Researcher: The target is a polymerase beta nucleotidyltransferase domain-containing protein from Bacteroidales, possibly just one domain of it: MNSILWDKYGLSVANGKRITDILSQFAEVREAILFGSRAKGNYKPGSDVDLAVKGPISKDVLSALLTAFEDSILPYFFDVVIYEHITNKALKEHIDRVGISIYKPFITFS

The starting binder is a nanobody, numbered sequentially along its chain: EVQLLESGGGLVQAGDSLRLSCAASGRSLSDLRTGWFRQAPGKEREFVAAIKGKGGYTYYADSVKGRFTISRDNAKNTVYLQMNSLKPEDTAIYYCAAKYRYLNRDIYFEVEFQYWGQGTQVTVSS

Modelled complex:
């Protein structure tokens, strides 16, 4: 959890924790991957936080996650995609190439 | 089609206040993410302030925090920037910017803000 260098991506440690706290409220989210300008290191003040989430995430769960970010005190706009639903080849290749895993909770054995 | 029209710029002295307005048409602000950017001569356009969520959470560039306040009036479809304690360093063209709150997530996008006003000049003399 504390191994991520949030400031490398233009995010404070406190805001990084708030991001992962929001993600943890959704059991369907098995991993979250930062992509876009922040992952590439060419972000600017005001750049979006772009996340690809993995897991059995329905459109309703995605909508609730987006709303949680939008209605939070986090000082960023968020764009979130479900990785398994991506049909755009260029977007998927971008995420695969530059994406940084920022959240992957322990998987319980069952 | 979203159109944004800024107003309220002008020439003022250091320490003065100005209020900028951005009237939106074509789409309700409730469907948009909105903010203010500025560009000084010879510099890149920089982020100033944004407002988000139903609760109207705001955030600011460090250089204006504590002096500028962004707000919105959804009934008037207008976003405001109240600028207090103005400094010569605040001299710039100020742009209102917007993009859709919810985009089709299957489409590749690295699209910045989609809609921009023409800008309003703010000049702060010492």
């Amino acid at each position: 959890m504390n191994s991520i260098l949030w400031d490398k991506y233009g995010l404070s440690v406190a805001n990084g924790k708030r991001i992962t706290d929001i993600l943890s409220q959704f059991a369907e989210v098995r991993e979250a991957i930062l992509f876009g300008s922040r992952a590439k290191g060419n972000y600017k003040p005001g750049s979006d936080v772009d996340l690809a989430v993995k897991g059995p995430i329905s459109k309703d769960v995605l909508s609730a996650l987006l709303t949680a970010f939008e209605d939070s005190i986090l000082p960023y706009f968020f764009d979130v995609v479900i990785y398994e639903h991506i049909t755009n080849k260029a977007l998927k290749e971008h995420i695969d190439r530059v994406g940084i895993s920022i959240y992957k909770p322990f998987i319980t054995f069952s | 089609e979203v159109q944004l029209l800024e107003s309220g710029g002008g020439l003022v002295q250091a320490g003065d206040s100005l209020r900028l307005s951005c009237a939106a048409s074509g789409r309700s602000l409730s469907d948009l993410r909105t903010g203010w950017f500025r560009q000084a001569p010879g510099k890149e356009r920089e982020f100033v302030a944004a407002i988000k969520g139903k609760g109207g959470y705001t955030y600011y560039a460090d250089s204006v925090k504590g002096r500028f306040t962004i707000s919105r009036d959804n009934a008037k479809n207008t976003v405001y920037l109240q600028m207090n304690s103005l400094k010569p360093e605040d001299t710039a063209i100020y742009y209102c910017a917007a993009k859709y709150r919810y985009l089709n997530r299957d489409i590749y996008f690295e699209v910045e803000f989609q809609y921009w006003g023409q800008g309003t000049q703010v000049t702060v003399s010492s």

Where does it sit?

Modeller: On a site spanning the target's helix around Glu70, the loop from Ser72 to Phe77, and the strand carrying Asp79. The nanobody meets it mostly through its CDR loops. All structures and outcomes here are computed predictions, not laboratory measurements.

Researcher: The first variant combines p.Gly53His in CDR2 with p.Asp106Ile in CDR3. Gly53's backbone hydrogen-bonds to target Glu70, while Asp106 grazes target His85, Thr87 and Asn88.

Modeller: It ranks lower than the starting design, which remains the parent sequence. There is no reliable pose, and neither mutation can be singled out.

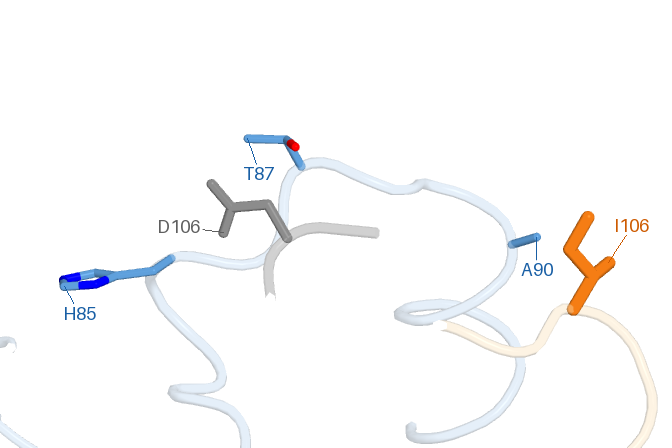
Overlaid on the parent's pose, p.Asp106Ile appears near target His85, Thr87 and Ala90, with the old side chain gray, the new one orange and target residues blue. These views use one predicted model apiece and draw its polar contacts as dashes; some don't hold up in repeat predictions, and the text doesn't count them.

Researcher: What about p.Gly55Arg in CDR2? The glycine has no lasting target contact.

Modeller: The ranking hardly moves, so the parent stays. Arg55 only brushes target Asp71, apparently too lightly to matter.

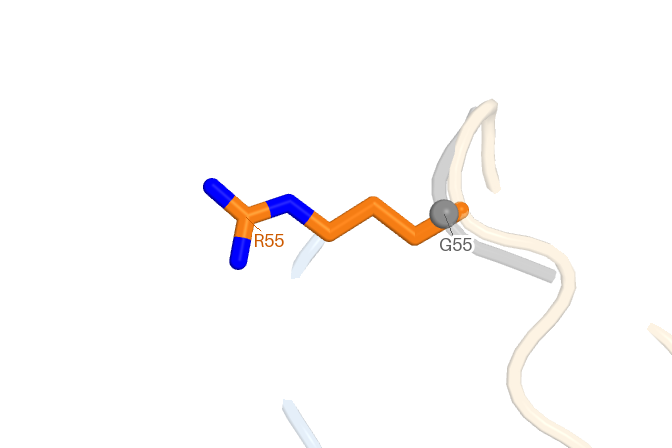
The p.Gly55Arg mutation has no target residue near enough to draw.

Researcher: Next come p.Gly53Val, at that backbone bond to target Glu70, and p.Glu112Lys, at a CDR3 position with no regular contact.

Modeller: This variant is more likely to bind, by the model, and becomes the parent sequence. Val53 keeps the bond and also packs against Glu70, while Lys112 makes no lasting contact. Binder Lys52 gains a hydrogen bond to target Ser72's backbone, and binder Lys54 loses its bond to target Asp71. The added packing may help, but this pair cannot settle the credit.

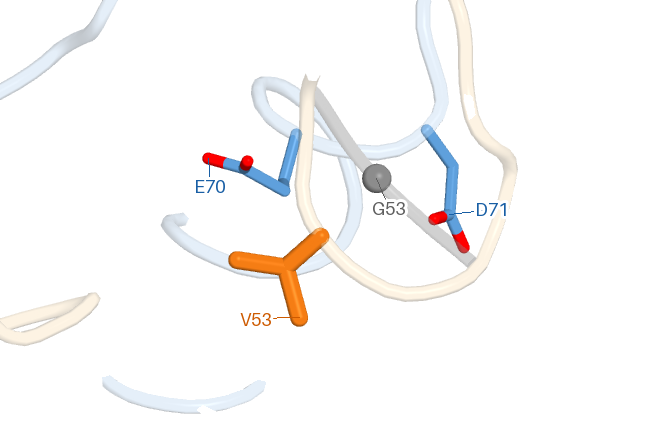
The p.Gly53Val mutation is shown with target Glu70 and Asp71.

Researcher: And p.Ile51Phe with p.Phe109Glu? Ile51 in CDR2 skims target Phe77, and Phe109 in CDR3 has no persistent partner.

Modeller: They rank far lower, with no dependable pose, and are dropped. Those sparse contacts don't explain the fall.

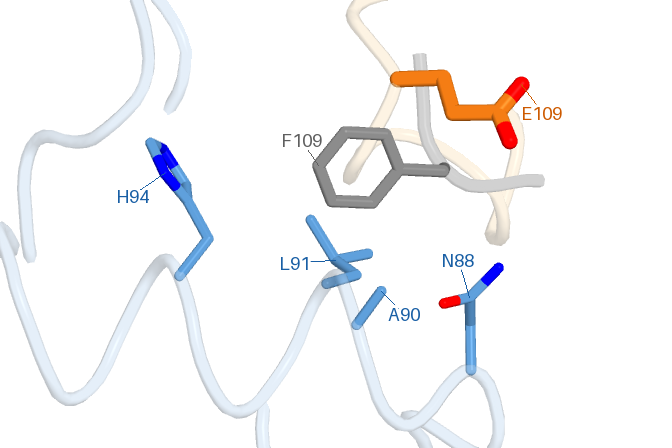
Overlaid on the parent's pose, p.Phe109Glu appears with target Asn88, Ala90, Leu91 and His94.

Researcher: Binder Arg33 in CDR1 forms salt bridges with target Glu70 and Asp79, lies against Phe77 and hydrogen-bonds to Phe78's backbone. What does p.Arg33Lys do?

Modeller: It is much less likely to bind, by the model, and cannot be placed with confidence. Lysine keeps the charge but probably cannot replace arginine's broad, flat guanidinium group, which donates hydrogen bonds in several directions.

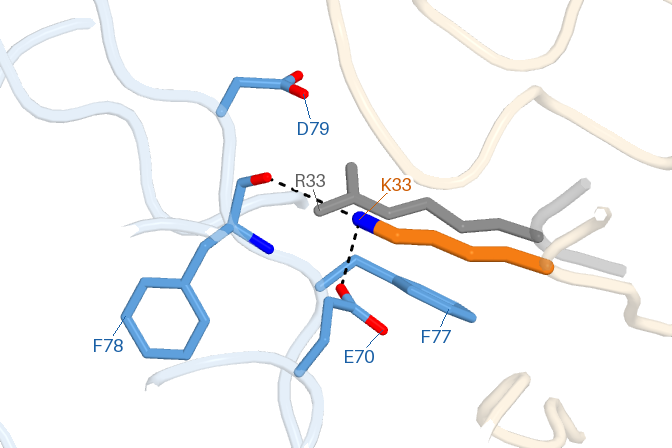
The p.Arg33Lys mutation is shown with target Glu70, Phe77, Phe78 and Asp79.

Researcher: And p.Arg33Ala, at the same contacts?

Modeller: Also far lower in rank, with an uncertain pose. A methyl group presumably leaves both target acids without their shared partner.

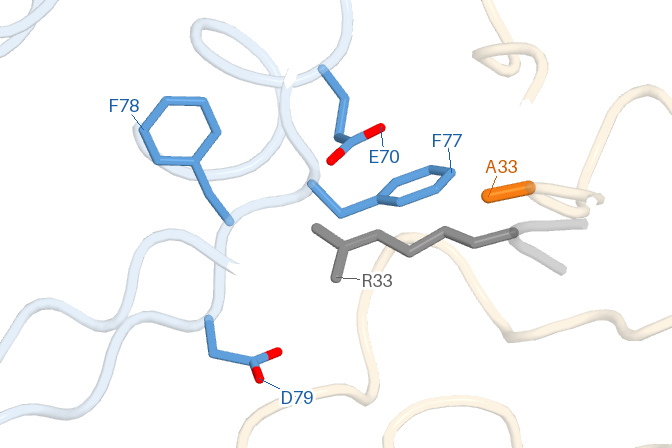
Target Glu70, Phe77, Phe78 and Asp79 surround p.Arg33Ala.

Researcher: Now p.Gly55Arg is made in the parent carrying Val53 and Lys112, where Gly55 lightly touches target Asp71.

Modeller: Here it ranks far higher and becomes the new parent sequence. Arg55 packs against Asp71. Their opposite charges suit each other, although no salt bridge is predicted. Since the same mutation made no difference earlier, Val53, Lys112 or both seem to set up its benefit, perhaps by repositioning CDR2.

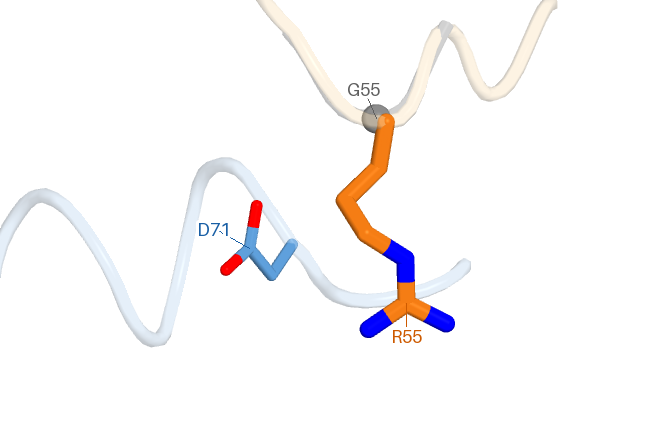
The p.Gly55Arg mutation is shown beside target Asp71.

Researcher: What of p.Leu103Phe with p.Phe109Tyr in CDR3? Leu103 rests on target Ser63, and Phe109 now lies against target Leu91 and His94.

Modeller: The variant ranks well below the parent and is discarded. Phe103 moves to target Val81, and Tyr109 has no stable contact. That suggests a rearranged loop, though either mutation could be responsible.

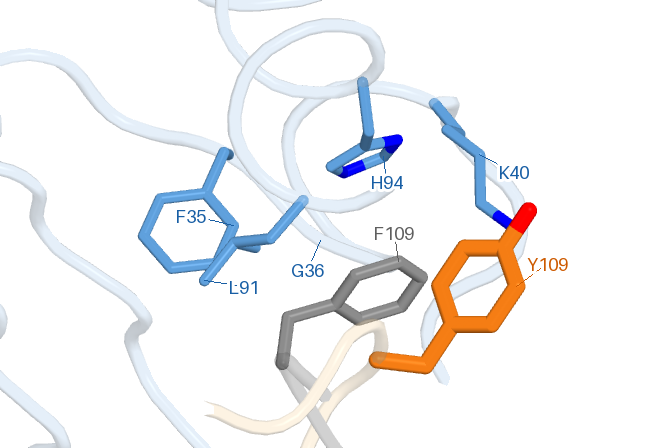
The p.Phe109Tyr mutation appears with target Phe35, Gly36, Lys40, Leu91 and His94.

Researcher: Then p.Arg33Lys with p.Leu103Tyr, changing the partner of target Glu70 and Asp79 and the contact with target Ser63?

Modeller: The rank drops steeply, and no trustworthy pose emerges. Lys33 alone had a similar effect on the previous parent, so this says little about Tyr103.

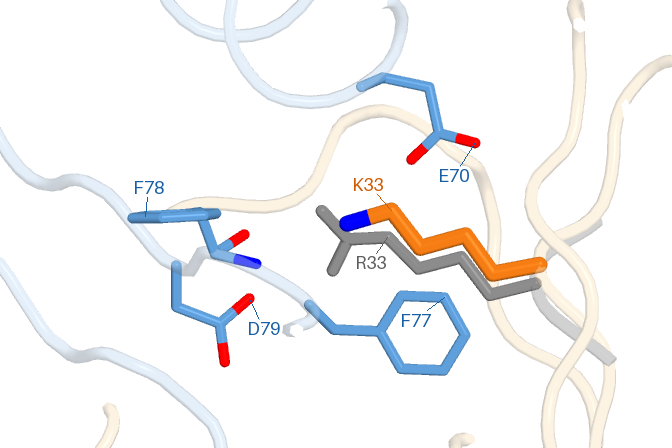
From this pair, p.Arg33Lys is shown with target Glu70, Phe77, Phe78 and Asp79.

Researcher: How does p.Arg33Leu fare among those same acids and target Phe77?

Modeller: By the model, it is far less likely to bind, and its placement is unresolved. Leucine might pack on a ring, but it offers no charge or side-chain hydrogen bonds. Together with lysine and alanine, it suggests the site needs both arginine's charge and its shape.

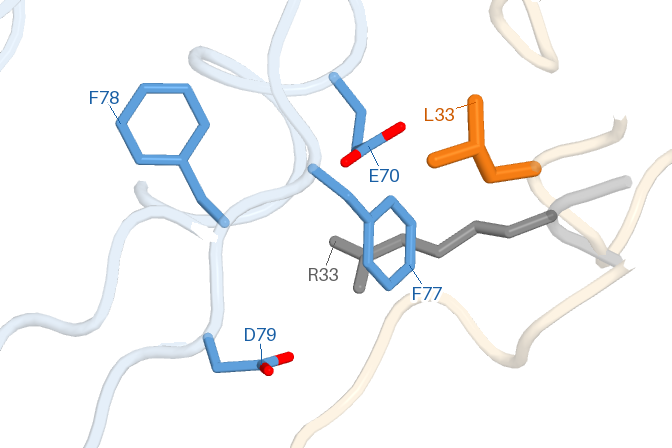
The p.Arg33Leu mutation sits among target Glu70, Phe77, Phe78 and Asp79.

Researcher: Asn104 in CDR3 only grazes target Lys59 and Leu62. What about p.Asn104Glu?

Modeller: It ranks much lower. Despite the nearby lysine, Glu104 finds no lasting partner, and binder Leu103 loses its packing on target Ser63. The mutation may shift this stretch of loop off the helix.

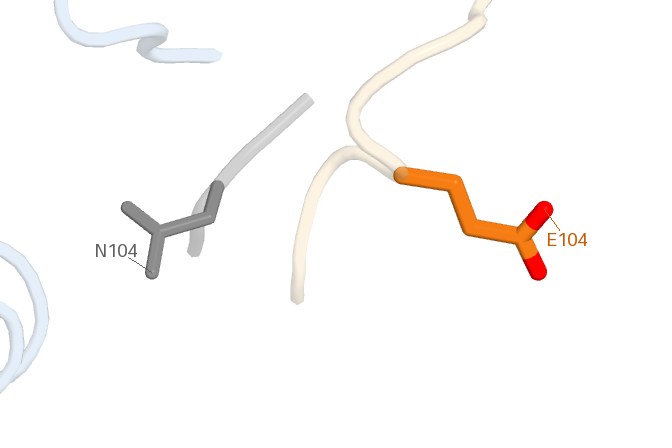
With the parent overlaid on the new pose, p.Asn104Glu has no target residue close enough to draw.

Researcher: Next, p.Tyr59Ala with p.Arg105Lys. Tyr59 in CDR2 covers target Pro75, Tyr76 and Phe77 and hydrogen-bonds to Phe77's backbone. Arg105 in CDR3 leans on target Val81.

Modeller: This ranks far below the parent, without a credible pose. Removing the tyrosine's ring and hydroxyl is a plausible cause, but Lys105's share is unknown.

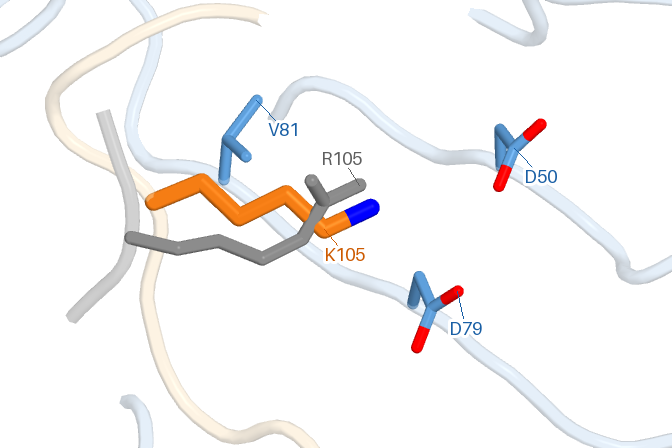
The p.Arg105Lys mutation is shown with target Asp50, Asp79 and Val81.

Researcher: And p.Ile107Tyr, where the CDR3 isoleucine just reaches target Asn88?

Modeller: It ranks about level, and the parent is kept. Tyr107 only skims target Asn88 and Leu91, while binder Phe109 loses contact with target His94. This peripheral position seems to have room for a ring but little use for one.

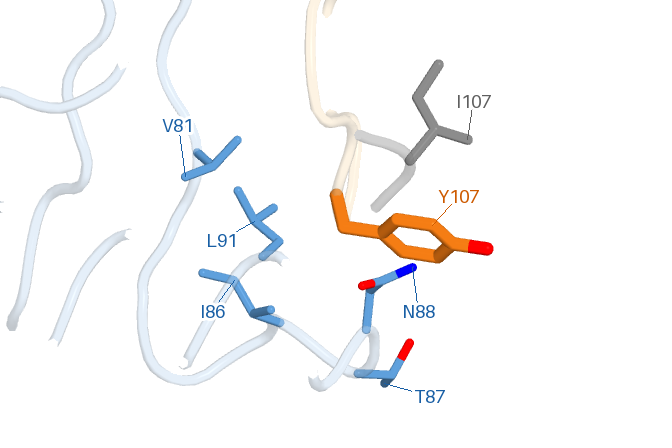
The p.Ile107Tyr mutation appears with target Val81, Ile86, Thr87, Asn88 and Leu91.

Researcher: Val111 in CDR3 packs against target Asp79. What happens with p.Val111Arg?

Modeller: The variant is much less likely to bind, by the model. Yet Arg111 forms a salt bridge with target Asp50, binder Lys99 gains one with target Asp79, and binder Tyr108 meets target Leu91. Meanwhile binder Leu103 leaves target Ser63, and binder Phe109 leaves target His94. The long side chain may displace CDR3 at a cost the salt bridges cannot repay.

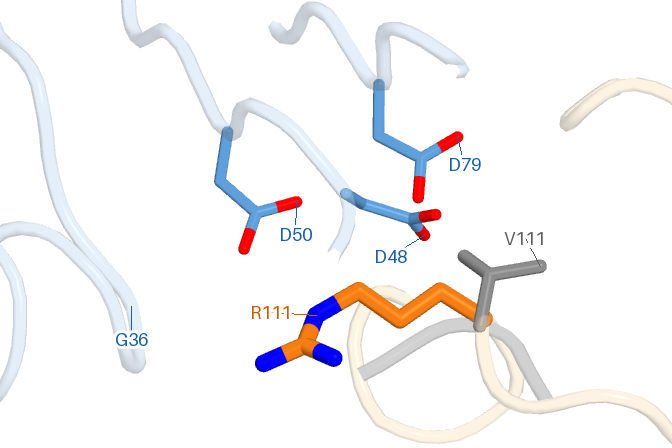
The p.Val111Arg mutation is shown with target Gly36, Asp48, Asp50 and Asp79.

Researcher: What about p.Arg33Trp with p.Arg101Ser? Arg33 links target Glu70 and Asp79, and Arg101 in CDR3 hydrogen-bonds to target Thr67.

Modeller: They rank far lower, and the pose is doubtful. An uncharged, bulky ring probably suits those acids poorly, in line with the other Arg33 replacements. Ser101's effect cannot be separated.

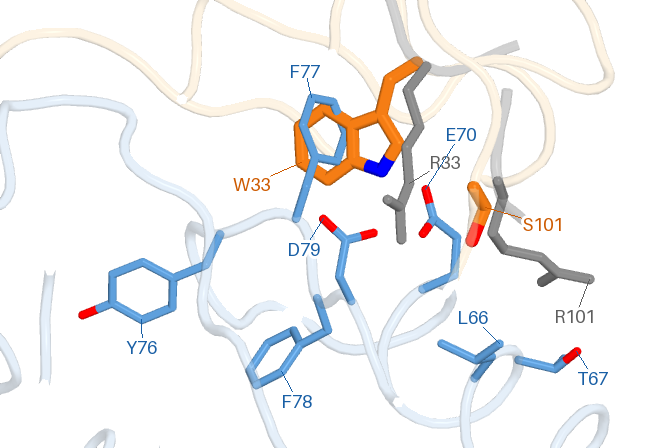
Overlaid on the parent's pose, p.Arg33Trp and p.Arg101Ser appear with target Leu66, Thr67, Glu70 and Tyr76 through Asp79.

Researcher: Phe113 in CDR3 lies against target Phe77. And p.Phe113Leu?

Modeller: Its rank falls sharply, with no convincing placement. Leucine is still hydrophobic, so the contact likely depends on the size or flat face of the aromatic ring.

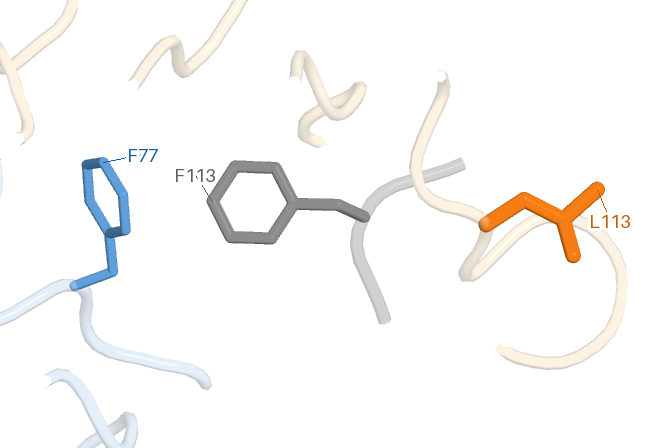
The p.Phe113Leu mutation is shown beside target Phe77.

Researcher: What does p.Leu103Phe do alone, at the contact with target Ser63?

Modeller: It is about as likely to bind as the parent, by the model, and is not adopted. Phe103 packs on target Ser63 and Leu66, while binder Phe109 loses target His94. The earlier pair's fall therefore seems to come from Tyr109 or from the combination.

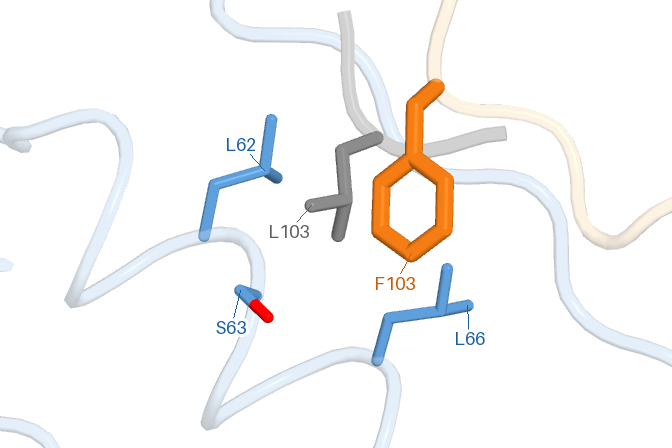
The p.Leu103Phe mutation appears with target Leu62, Ser63 and Leu66.

Researcher: In CDR2, Ala50 touches target Phe77, and Tyr57 lies along target Asp71, Ser72 and Ile73. How do p.Ala50Ile and p.Tyr57Phe fare together?

Modeller: They rank much lower and yield no reliable pose. Isoleucine may crowd Phe77, or the tyrosine's hydroxyl may matter beside polar residues. This variant cannot distinguish the two.

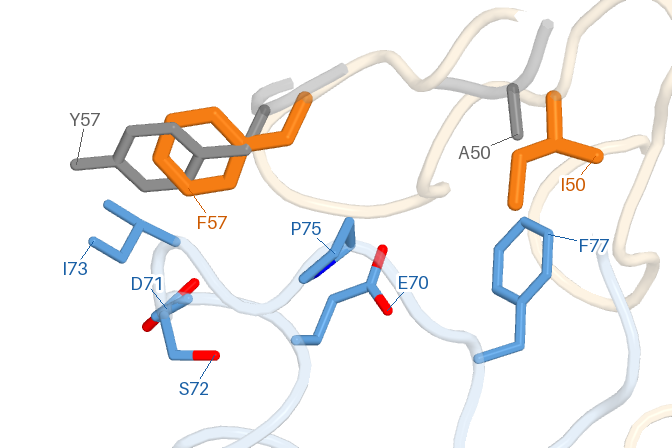
Both p.Tyr57Phe and p.Ala50Ile are shown with target Glu70, Asp71, Ser72, Ile73, Pro75 and Phe77.

Researcher: And the reversion p.Val53Gly? Val53 packs on target Glu70 and bonds to it through the backbone.

Modeller: It ranks lower, so valine stays. Gly53 only brushes target Glu70 and Asp71. Binder Lys54 regains its bond to Asp71, and binder Arg101 packs on Glu70, but binder Lys52 no longer does. This isolates a contribution from Val53, probably through packing and a less flexible loop.

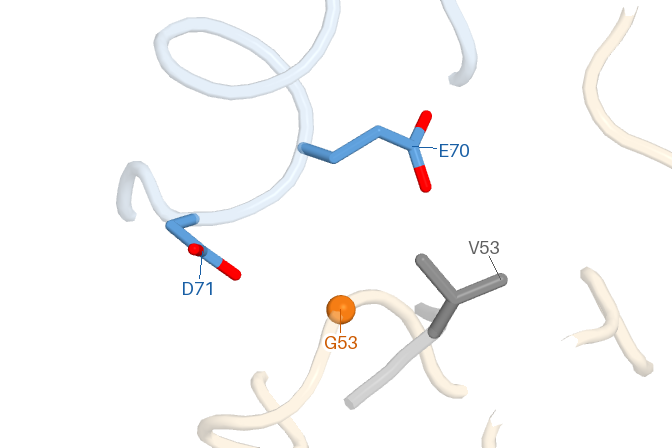
The p.Val53Gly mutation is shown with target Glu70 and Asp71.

Researcher: Which design is best overall?

Modeller: The one carrying p.Gly53Val, p.Gly55Arg and p.Glu112Lys. It ranks far above the start and has a confidently predicted interface: EVQLLESGGGLVQAGDSLRLSCAASGRSLSDLRTGWFRQAPGKEREFVAAIKVKRGYTYYADSVKGRFTISRDNAKNTVYLQMNSLKPEDTAIYYCAAKYRYLNRDIYFEVKFQYWGQGTQVTVSS

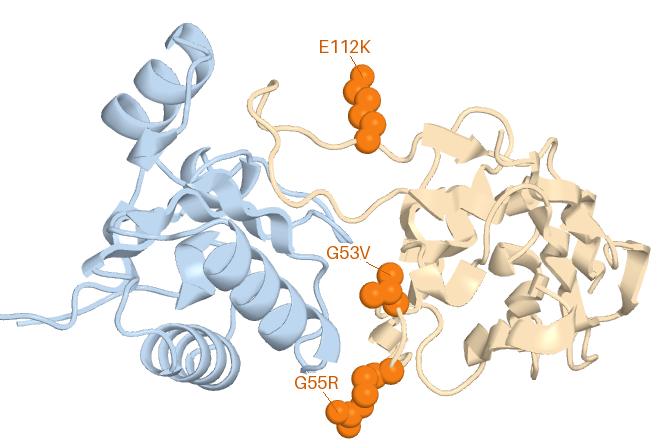
The whole final complex shows the target in pale blue, the binder in pale orange and the changed side chains as orange spheres.

Researcher: So what does this target want from a binder?

Modeller: The predictions favor arginine at binder position 33, between target Glu70 and Asp79, and an aromatic ring at 113 against target Phe77. Binder Ala50 and Tyr59 also meet that ring, and binder Lys52 and Tyr57 line the target loop leading to it, though none of these is changed alone. In CDR2, they favor valine at 53 against target Glu70 and, in this background, arginine at 55 against target Asp71. Lys112's own contribution remains unknown.

Binder positions 103 and 107 tolerate the aromatic rings tried singly, without gain. The predictions argue against replacing Arg33, even with lysine, against leucine at 113, and against glutamate at 104 or arginine at 111, where a nearby opposite charge on the target does not make a better design.